# Mutating a minibinder against a bacterial GIY-YIG nuclease family protein

The target was a bacterial GIY-YIG nuclease family protein.

Target sequence: MTYFVYVLRSERDGRCYTGITDNPERRLRQHNKGNSATPSTKNRGPFVLMHKERVANRCIARKREKYLKSGIGREFLKKKYAPL

Starting binder: SEYLKDDFMEMFNALVDKHGPLGGIRAFRAHIEKLRAAGDREAYETAKTVFVMLKPEAEAEEQ

This is the structural model for those sequences.
């Protein structure tokens, strides 16, 4: 199974959502159409796909997801993608 | 359907985070049974497919 770790940014509130999928573009469309059951993205659309990483396996994907959700990971994303 | 797959994958991962690998597997299996009992065939079959795919990986990767 192909794994991606992805980060969406809400254009409504500027906050991020991080997840794992085999198809980040499909998942982005689901969140933007409101076809996702994910509570933390409800009513927060539209989203943009801010970051994606292809990873080798589920173990790596889960570790990377946890990093990107952490305070340190959020600072990494802010520095990489900040509009300065 | 594909959107149910992604939602069940997220649910599985969240249950593993909350309860550990074995607890997450048990909780997800219990949810599959609720879907079966409710008669939601599409969700039941999709949840089973996701479970078959992710259970072995969770067991192997958490060891």
């Amino acid at each position: 199974m192909t794994y991606f770790v992805y980060v969406l940014r809400s254009e409504r509130d500027g906050r991020c959502y991080t997840g794992i999928t085999d198809n980040p573009e499909r998942r982005l469309r689901q969140h933007n159409k409101g076809n996702s059951a994910t509570p933390s993205t409800k009513n927060r659309g539209p989203f943009v796909l801010m970051h994606k990483e292809r990873v080798a396996n589920r173990c790596i994907a889960r570790k990377r997801e946890k990093y990107l959700k952490s305070g340190i990971g959020r600072e990494f994303l802010k520095k990489k993608y900040a509009p300065l | 359907s594909e959107y149910l797959k992604d939602d069940f994958m997220e649910m599985f991962n969240a249950l593993v985070d909350k309860h550990g690998p074995l607890g997450g597997i048990r909780a997800f299996r219990a949810h599959i049974e609720k879907l079966r009992a409710a008669g939601d065939r599409e969700a039941y079959e999709t949840a089973k497919t996701v479970f078959v795919m992710l259970k072995p990986e969770a067991e192997a990767e958490e060891q």

All structures and outcomes here were computed rather than measured, so experiments might disagree.

## The acidic side chains of helices 1 and 3

The first candidate combined D6N, D7Q, V16Q and L54M. In binder helix 1, Asp6 had a salt bridge to target Arg26 and hydrogen bonds to Thr21 and Gln30, while Asp7 paired with target Arg27. Binder Val16 and Leu54 only grazed the surface around target Arg58. The candidate ranked far lower than its parent, the starting design, and had no reliable pose. Neutralizing two arginine-facing acids was a plausible cause, though no mutation was isolated.

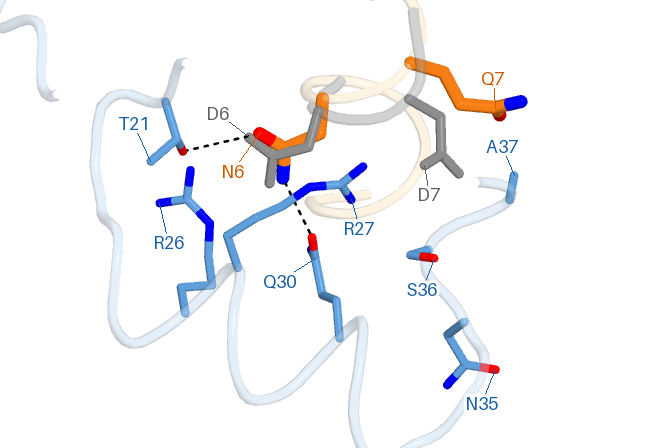
D6N and D7Q near target Thr21, Arg26, Arg27 and Gln30, with old side chains in gray, new ones in orange and target residues in blue. These views use one predicted model apiece and draw its polar contacts as dashes; some don't hold up in repeat predictions, and the text doesn't count them.

E57Q changed a helix 3 glutamate that hydrogen-bonded to target Tyr3 and lay against Arg58. It was predicted to be neutral and was not kept. Glutamine preserved both contacts, suggesting that they depended on reach and hydrogen bonding more than on charge.

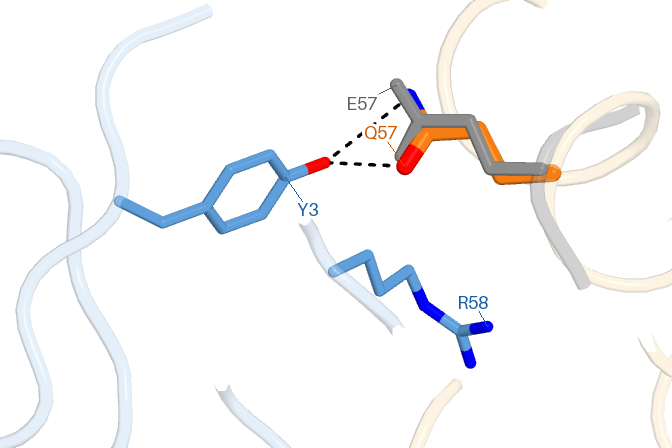
E57Q beside target Tyr3 and Arg58.

D7Y replaced the binder aspartate that paired with target Arg27, rested against Ser36 and Ala37, and hydrogen-bonded to the Ala37 backbone. This candidate scored below the parent. It could not be placed with confidence, but a bulky, neutral ring probably suited this spot less well than a short acid.

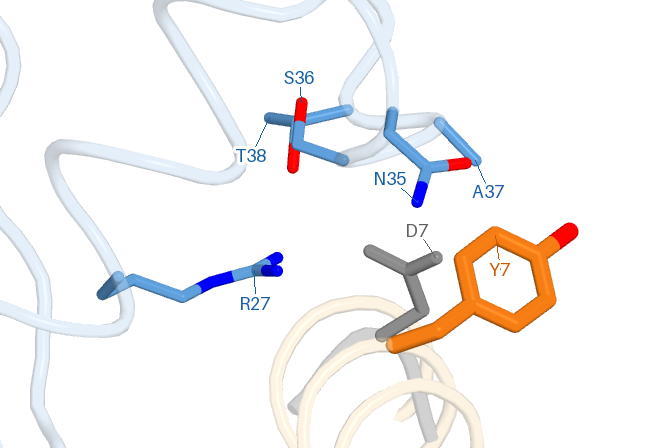
D7Y with target Arg27 and the loop from Asn35 to Thr38.

One helical turn along, E10Q altered a glutamate with hydrogen bonds to target Tyr17 and Thr38 and a salt bridge to Arg27. It came out behind in the prediction, with no dependable pose. An amide cannot form that salt bridge, which may have mattered in this particular parent, but there were no new contacts to confirm it.

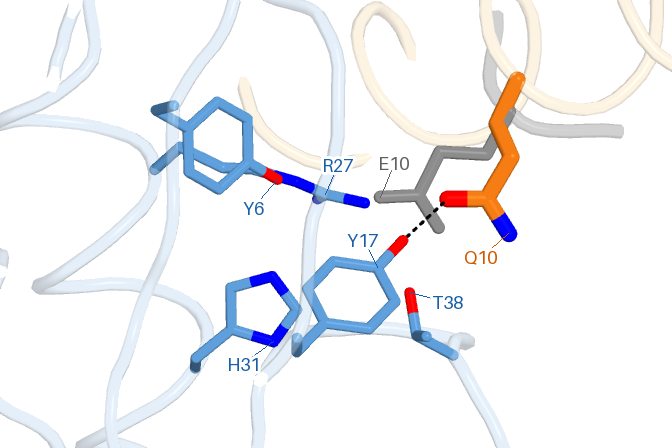
E10Q among target Tyr17, Arg27, His31 and Thr38.

The next candidate carried E2T, M9V, A58Y and E61W. Binder Glu2 and Glu61 had paired with target Arg26 and Arg58, respectively. Binder Met9 leaned on target Met1, and binder Ala58 brushed target Arg58. The set was inferior by the score, so the starting design remained the parent. No trustworthy pose emerged, and either lost charge pairs or added bulk on helix 3 could have contributed.

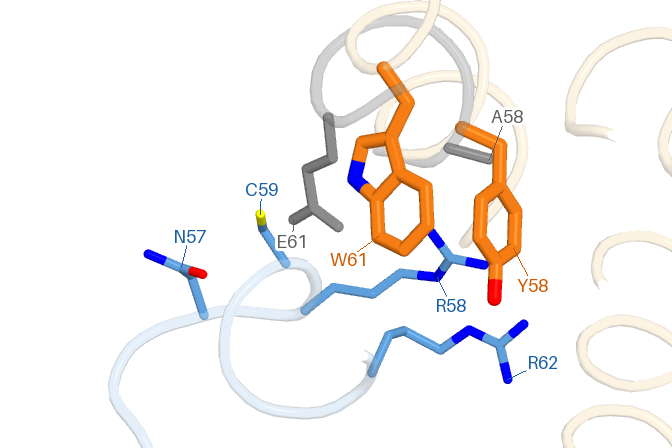
E61W and A58Y laid onto the parent's pose, near target Asn57, Arg58, Cys59 and Arg62.

## Target Arg58 and the binder's N-terminus

V16E changed the helix 1 valine that scarcely reached target Arg58 and Arg62. The candidate ranked far higher and became the parent. Binder Glu16 formed salt bridges with both arginines, probably because it supplied the length and negative charge that valine lacked. Contacts with target Gln30 also rearranged, with binder Asp6 letting go and binder Tyr3 and Asp7 gaining hydrogen bonds.

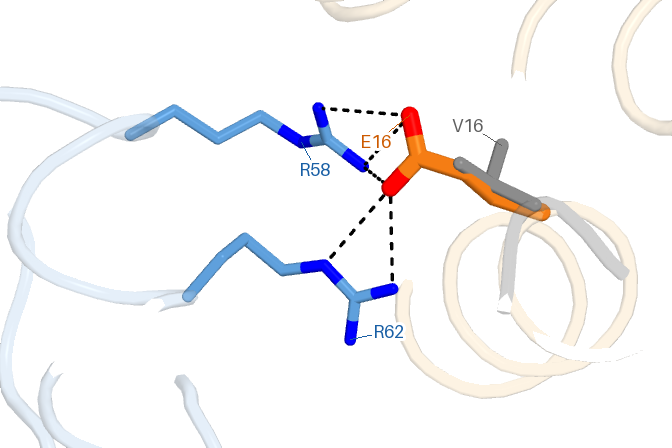
V16E beside target Arg58 and Arg62.

E2P, K5E, D6I and F12R were then tried together. Binder Glu2 and Asp6 had both paired with target Arg26, binder Lys5 had paired with target Asp22, and binder Phe12 had rested on target Arg58. The result scored far below the parent. In a shifted pose, binder Ile6 lay against target Tyr3, Thr21 and Asp22, while the other new residues made little or no contact. Lost salt bridges and charge repulsion were likely contributors.

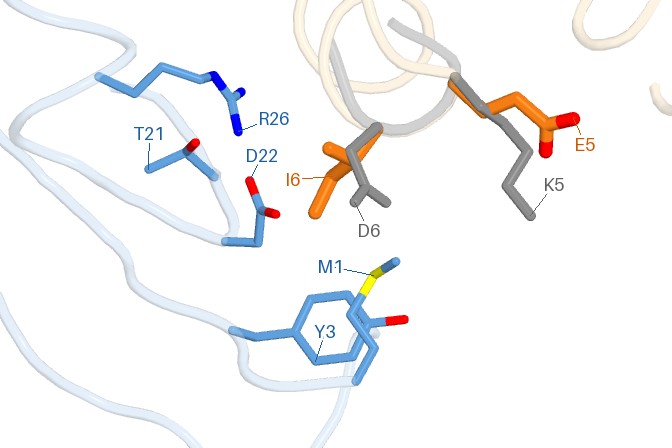
D6I and K5E near target Tyr3, Thr21, Asp22 and Arg26, with the old binder laid onto the new pose.

Another candidate combined E2K, L54Q, E59L and E62M. Binder Glu2 had paired with target Arg26 but also sat near the like-charged Asp22. On helix 3, Leu54 had skimmed target Tyr3 and Arg58, while Glu59 and Glu62 had no lasting contact. The candidate came out ahead in the prediction, and all four mutations were carried forward.

Binder Gln54 now hydrogen-bonded to target Tyr3 and Arg58. Binder Lys2 only grazed target Asn35, and positions 59 and 62 stayed off the interface. At target Gln30, binder Leu4 and Asp6 took over from binder Tyr3. The new amide, able to both donate and accept hydrogen bonds, offered a plausible explanation, but it was not tested alone.

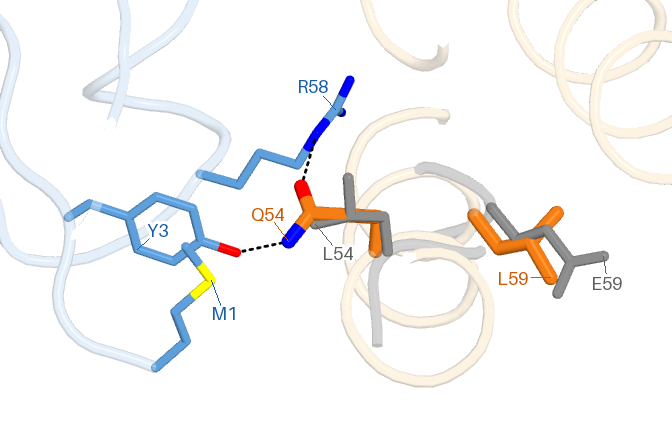
L54Q and E59L, shown with target Met1, Tyr3 and Arg58.

## The middle of helix 1 and the neighboring helix 3

E10L replaced the binder glutamate that engaged target Tyr17, Arg27 and Thr38. It ranked about level with the parent and was not adopted. Leucine kept only the packing against target Thr38, while binder Asp6 and Asp7 gained contacts with target Gln30 and Ser36. The contrast with E10Q was not clearly explained, although nonpolar packing may have compensated, or this improved parent may have depended less on Glu10.

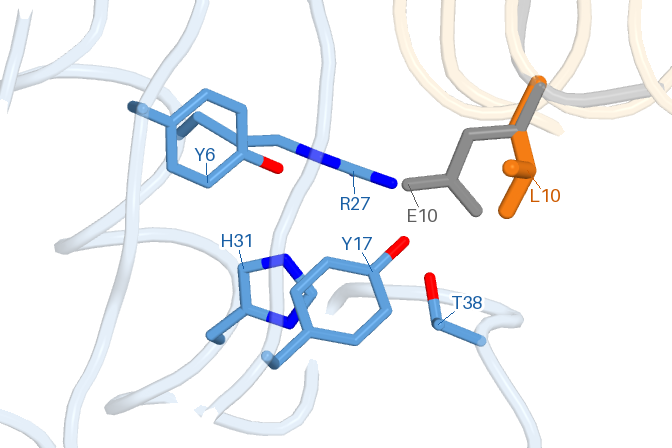
E10L among target Tyr17, Arg27, His31 and Thr38.

K5N, E10N, N13Q and E61I came next. Binder Lys5, Glu10 and Glu61 had formed salt bridges with target Asp22, Arg27 and Arg58, respectively, and binder Asn13 had hydrogen-bonded to target Arg58 and Arg62. The combination was predicted to be strongly deleterious and yielded no credible pose. Removing charge pairs all along the interface probably cost more than the remaining contacts could absorb.

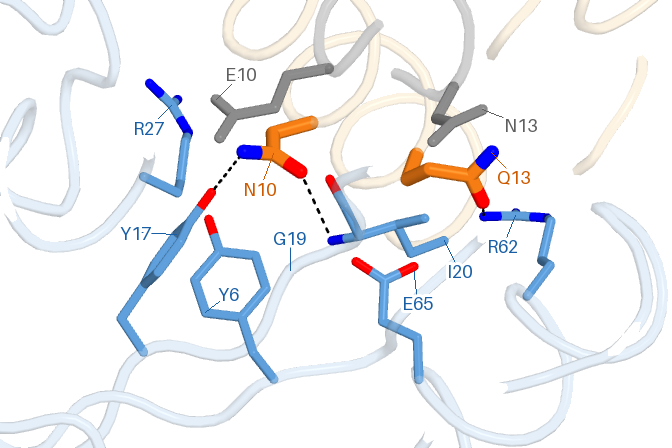
E10N and N13Q with target Tyr17, Ile20, Arg27 and Arg62.

M9W put tryptophan in place of the binder methionine that touched target Met1. The candidate scored about the same as the parent, which was retained. The ring spread across target Met1, Tyr3, Ile20, Thr21 and Asp22, but binder Phe12 lost its packing on target Arg58, and binder Glu57 lost a hydrogen bond to that residue's backbone. The gains and losses may have canceled out.

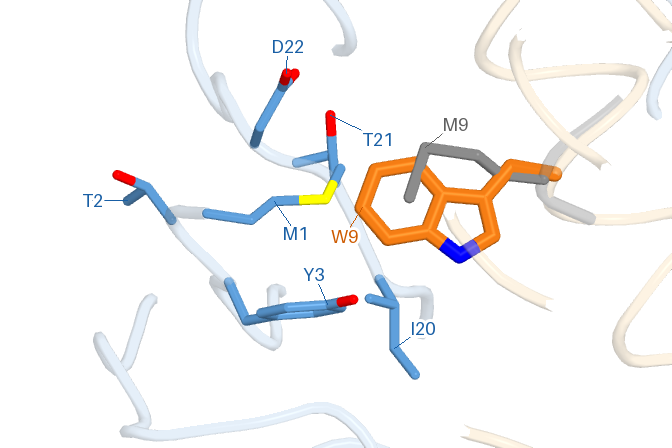
M9W with target Met1, Tyr3, Ile20, Thr21 and Asp22.

Y44F removed a hydroxyl from a helix 3 residue with no persistent target contact. The mutation was predicted to be neutral and was left out. Phenylalanine did not engage the target either, which presumably explained the indifference.

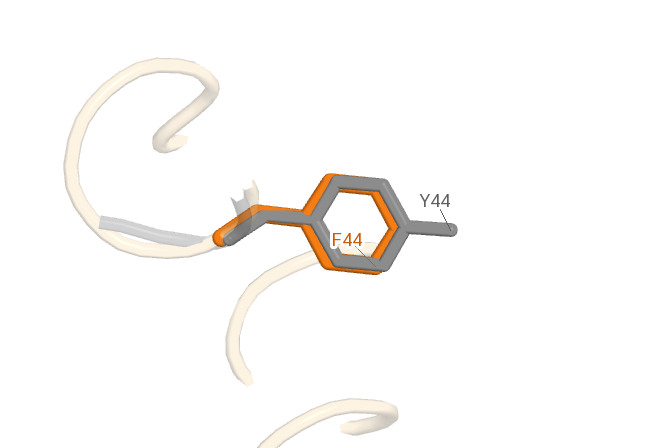
Y44F, with no target residue close enough to be drawn.

E16V restored the original valine where binder Glu16 bridged target Arg58 and Arg62. The reversion ranked far lower than the parent. Valine again made only glancing contact with the arginines. Single mutations in both directions now supported the inference that these salt bridges contributed heavily to predicted binding.

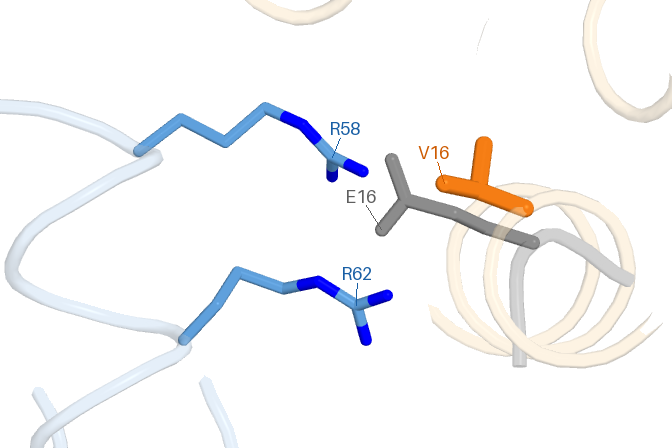
E16V beside target Arg58 and Arg62.

M9N, N13Y, E57D and E61W spanned both contact helices. Binder Met9 had touched target Met1, and binder Asn13 had bonded to target Arg58 and Arg62. From helix 3, Glu57 had engaged target Tyr3 and Arg58, and Glu61 target Arg58 and Cys59. This candidate came out far behind in the prediction. Binder Tyr13 settled against target Ile20, Arg58 and Arg62, but the other three new residues made no stable contact. The added packing apparently could not replace the lost polar network around Arg58.

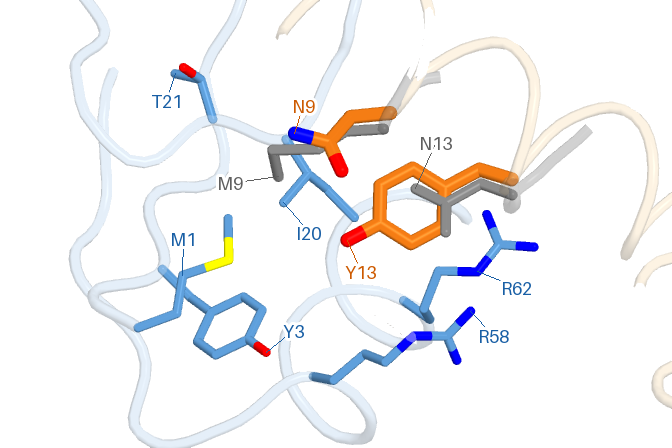
N13Y and M9N near target Met1, Ile20, Arg58 and Arg62.

## Target Met1, Ile20 and the flanking arginines

M9L exchanged the binder methionine resting on target Met1 for leucine. It was superior by the score and became the parent. Leu9 kept that contact and added target Ile20, while binder Asp6 gained packing against target Gln30. A compact, branched side chain seemed to fit this nonpolar patch without disturbing the Arg58 contacts as tryptophan had.

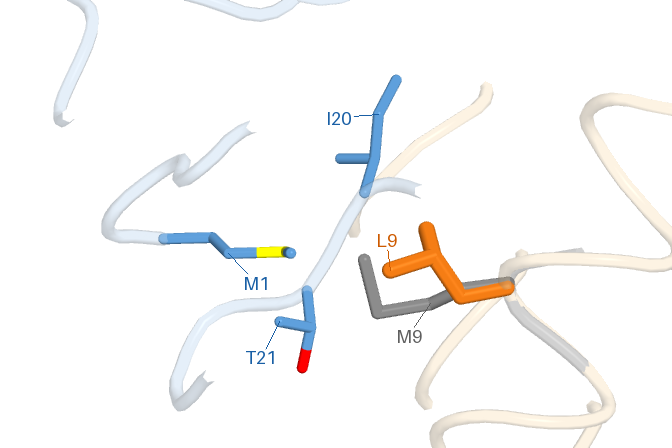
M9L beside target Met1, Ile20 and Thr21.

N13D, E16V, T49R and Q54L were introduced together. Binder Asn13 and Glu16 had both engaged target Arg58 and Arg62, binder Gln54 had bonded to target Tyr3 and Arg58, and binder Thr49 had no regular partner. The candidate scored far below the parent. Binder Asp13 formed salt bridges with both arginines, but Val16 hardly reached the target, Leu54 offered only packing, and Arg49 stayed unengaged. Binder Lys5 also lost its pairing with target Asp22. An acid at position 13 apparently could not make up for these losses.

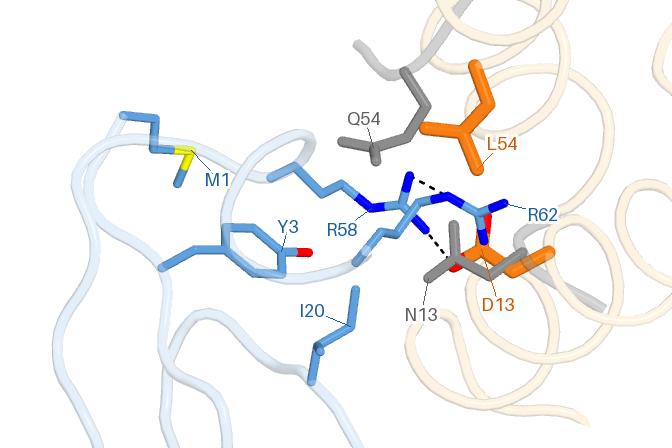
N13D and Q54L with target Tyr3, Ile20, Arg58 and Arg62.

A further candidate carried K2R, D7N, A58L and E61R. Binder Lys2 and Ala58 had made little or no contact, whereas binder Asp7 and Glu61 had paired with target Arg27 and Arg58. It was far inferior by the score. Binder Asn7 hydrogen-bonded to target Arg27 and the Asn35 backbone, and the other new residues found no steady partner. Both salt bridges were gone, and target Arg58 may also have repelled the arginine at binder position 61.

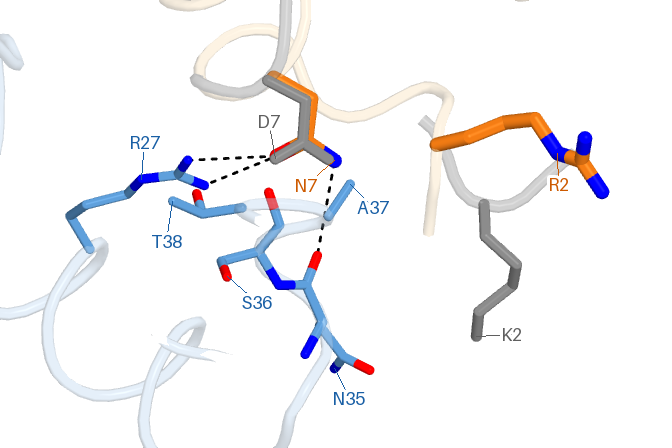
D7N and K2R, shown with target Arg27, Asn35, Ser36 and Ala37.

L9E, E16V, T49K and Q54L changed the binder leucine on target Met1 and Ile20, the glutamate between target Arg58 and Arg62, an unengaged threonine, and the glutamine bonded to target Tyr3 and Arg58. The set ranked far lower than the parent. Binder Glu9 found a hydrogen bond to target Tyr3, binder Leu54 leaned on target Arg58, and Val16 and Lys49 made little or no contact. E16V had been costly alone, and giving up the nonpolar fit at position 9 may have added to the loss.

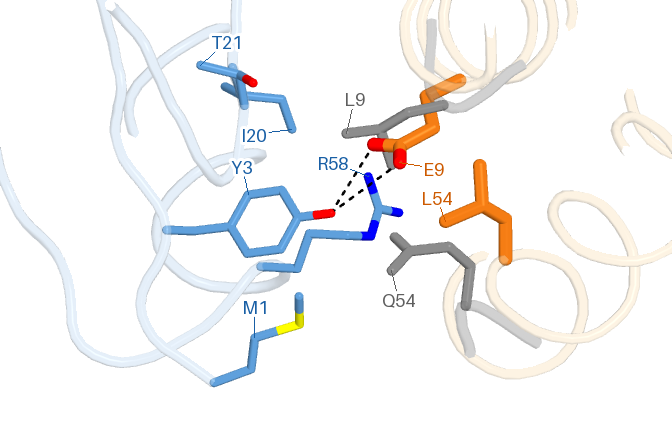
L9E and Q54L near target Met1, Tyr3, Ile20 and Arg58.

L9V, E10N, F12I and E16F all lay on binder helix 1. Leu9 had covered target Met1 and Ile20, and Glu10 had engaged target Tyr17, Arg27 and Thr38. Phe12 had rested on target Arg58, and Glu16 had bridged target Arg58 and Arg62. The combination was predicted to be highly deleterious, and its pose was too uncertain to interpret. Losing the acid at position 16 probably contributed, though its share could not be separated.

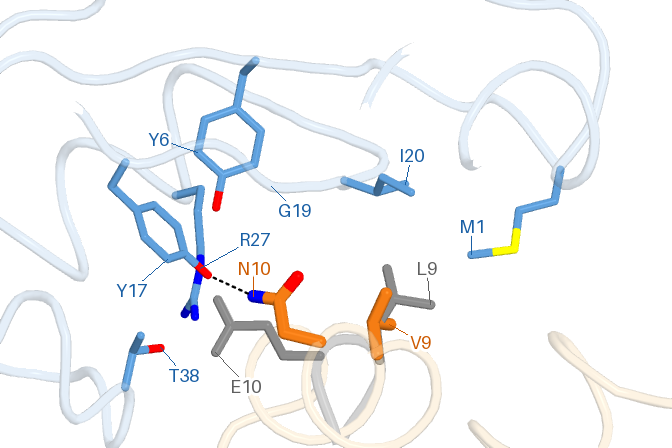
E10N and L9V with target Met1, Tyr17, Ile20, Arg27 and Thr38.

## The interface as a whole

The best design was the M9L candidate, which carried E2K, M9L, V16E, L54Q, E59L and E62M. It ranked far higher than the start and had a confidently predicted interface.

Final binder: SKYLKDDFLEMFNALEDKHGPLGGIRAFRAHIEKLRAAGDREAYETAKTVFVMQKPEALAEMQ

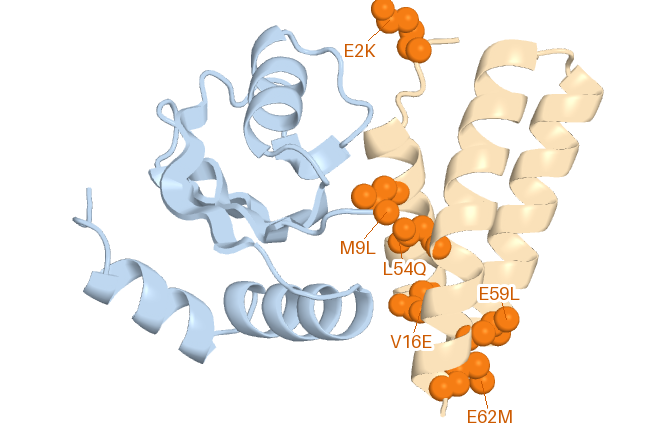
The final complex, with the target in pale blue, the binder in pale orange and side chains that differ from the start as orange spheres.

The predictions favored a binder that met the target's basic residues with well-placed acids. The clearest case was binder Glu16, between target Arg58 and Arg62. Binder Asp6, Asp7 and Glu61 paired with target Arg26, Arg27 and Arg58, respectively, and binder Asp17, never mutated, paired with target Arg62 and Lys66. Binder Lys5 supplied the opposite charge for target Asp22.

At binder position 9, the predictions favored leucine against target Met1 and Ile20, with no gain from tryptophan's wider contact. Around target Tyr3 and Arg58, the preferred design used hydrogen-bonding side chains at binder positions 13, 54 and 57. Glutamine served about as well as glutamate at 57, while the evidence for Asn13 and Gln54 came only from combined mutations. Binder position 10 was less clear, tolerating leucine in one parent but not glutamine in another.

The changes to avoid, by these predictions, were valine at binder position 16, tyrosine at 7, and combinations that stripped several salt bridges or hydrogen bonds from the target's arginines, even when they added packing.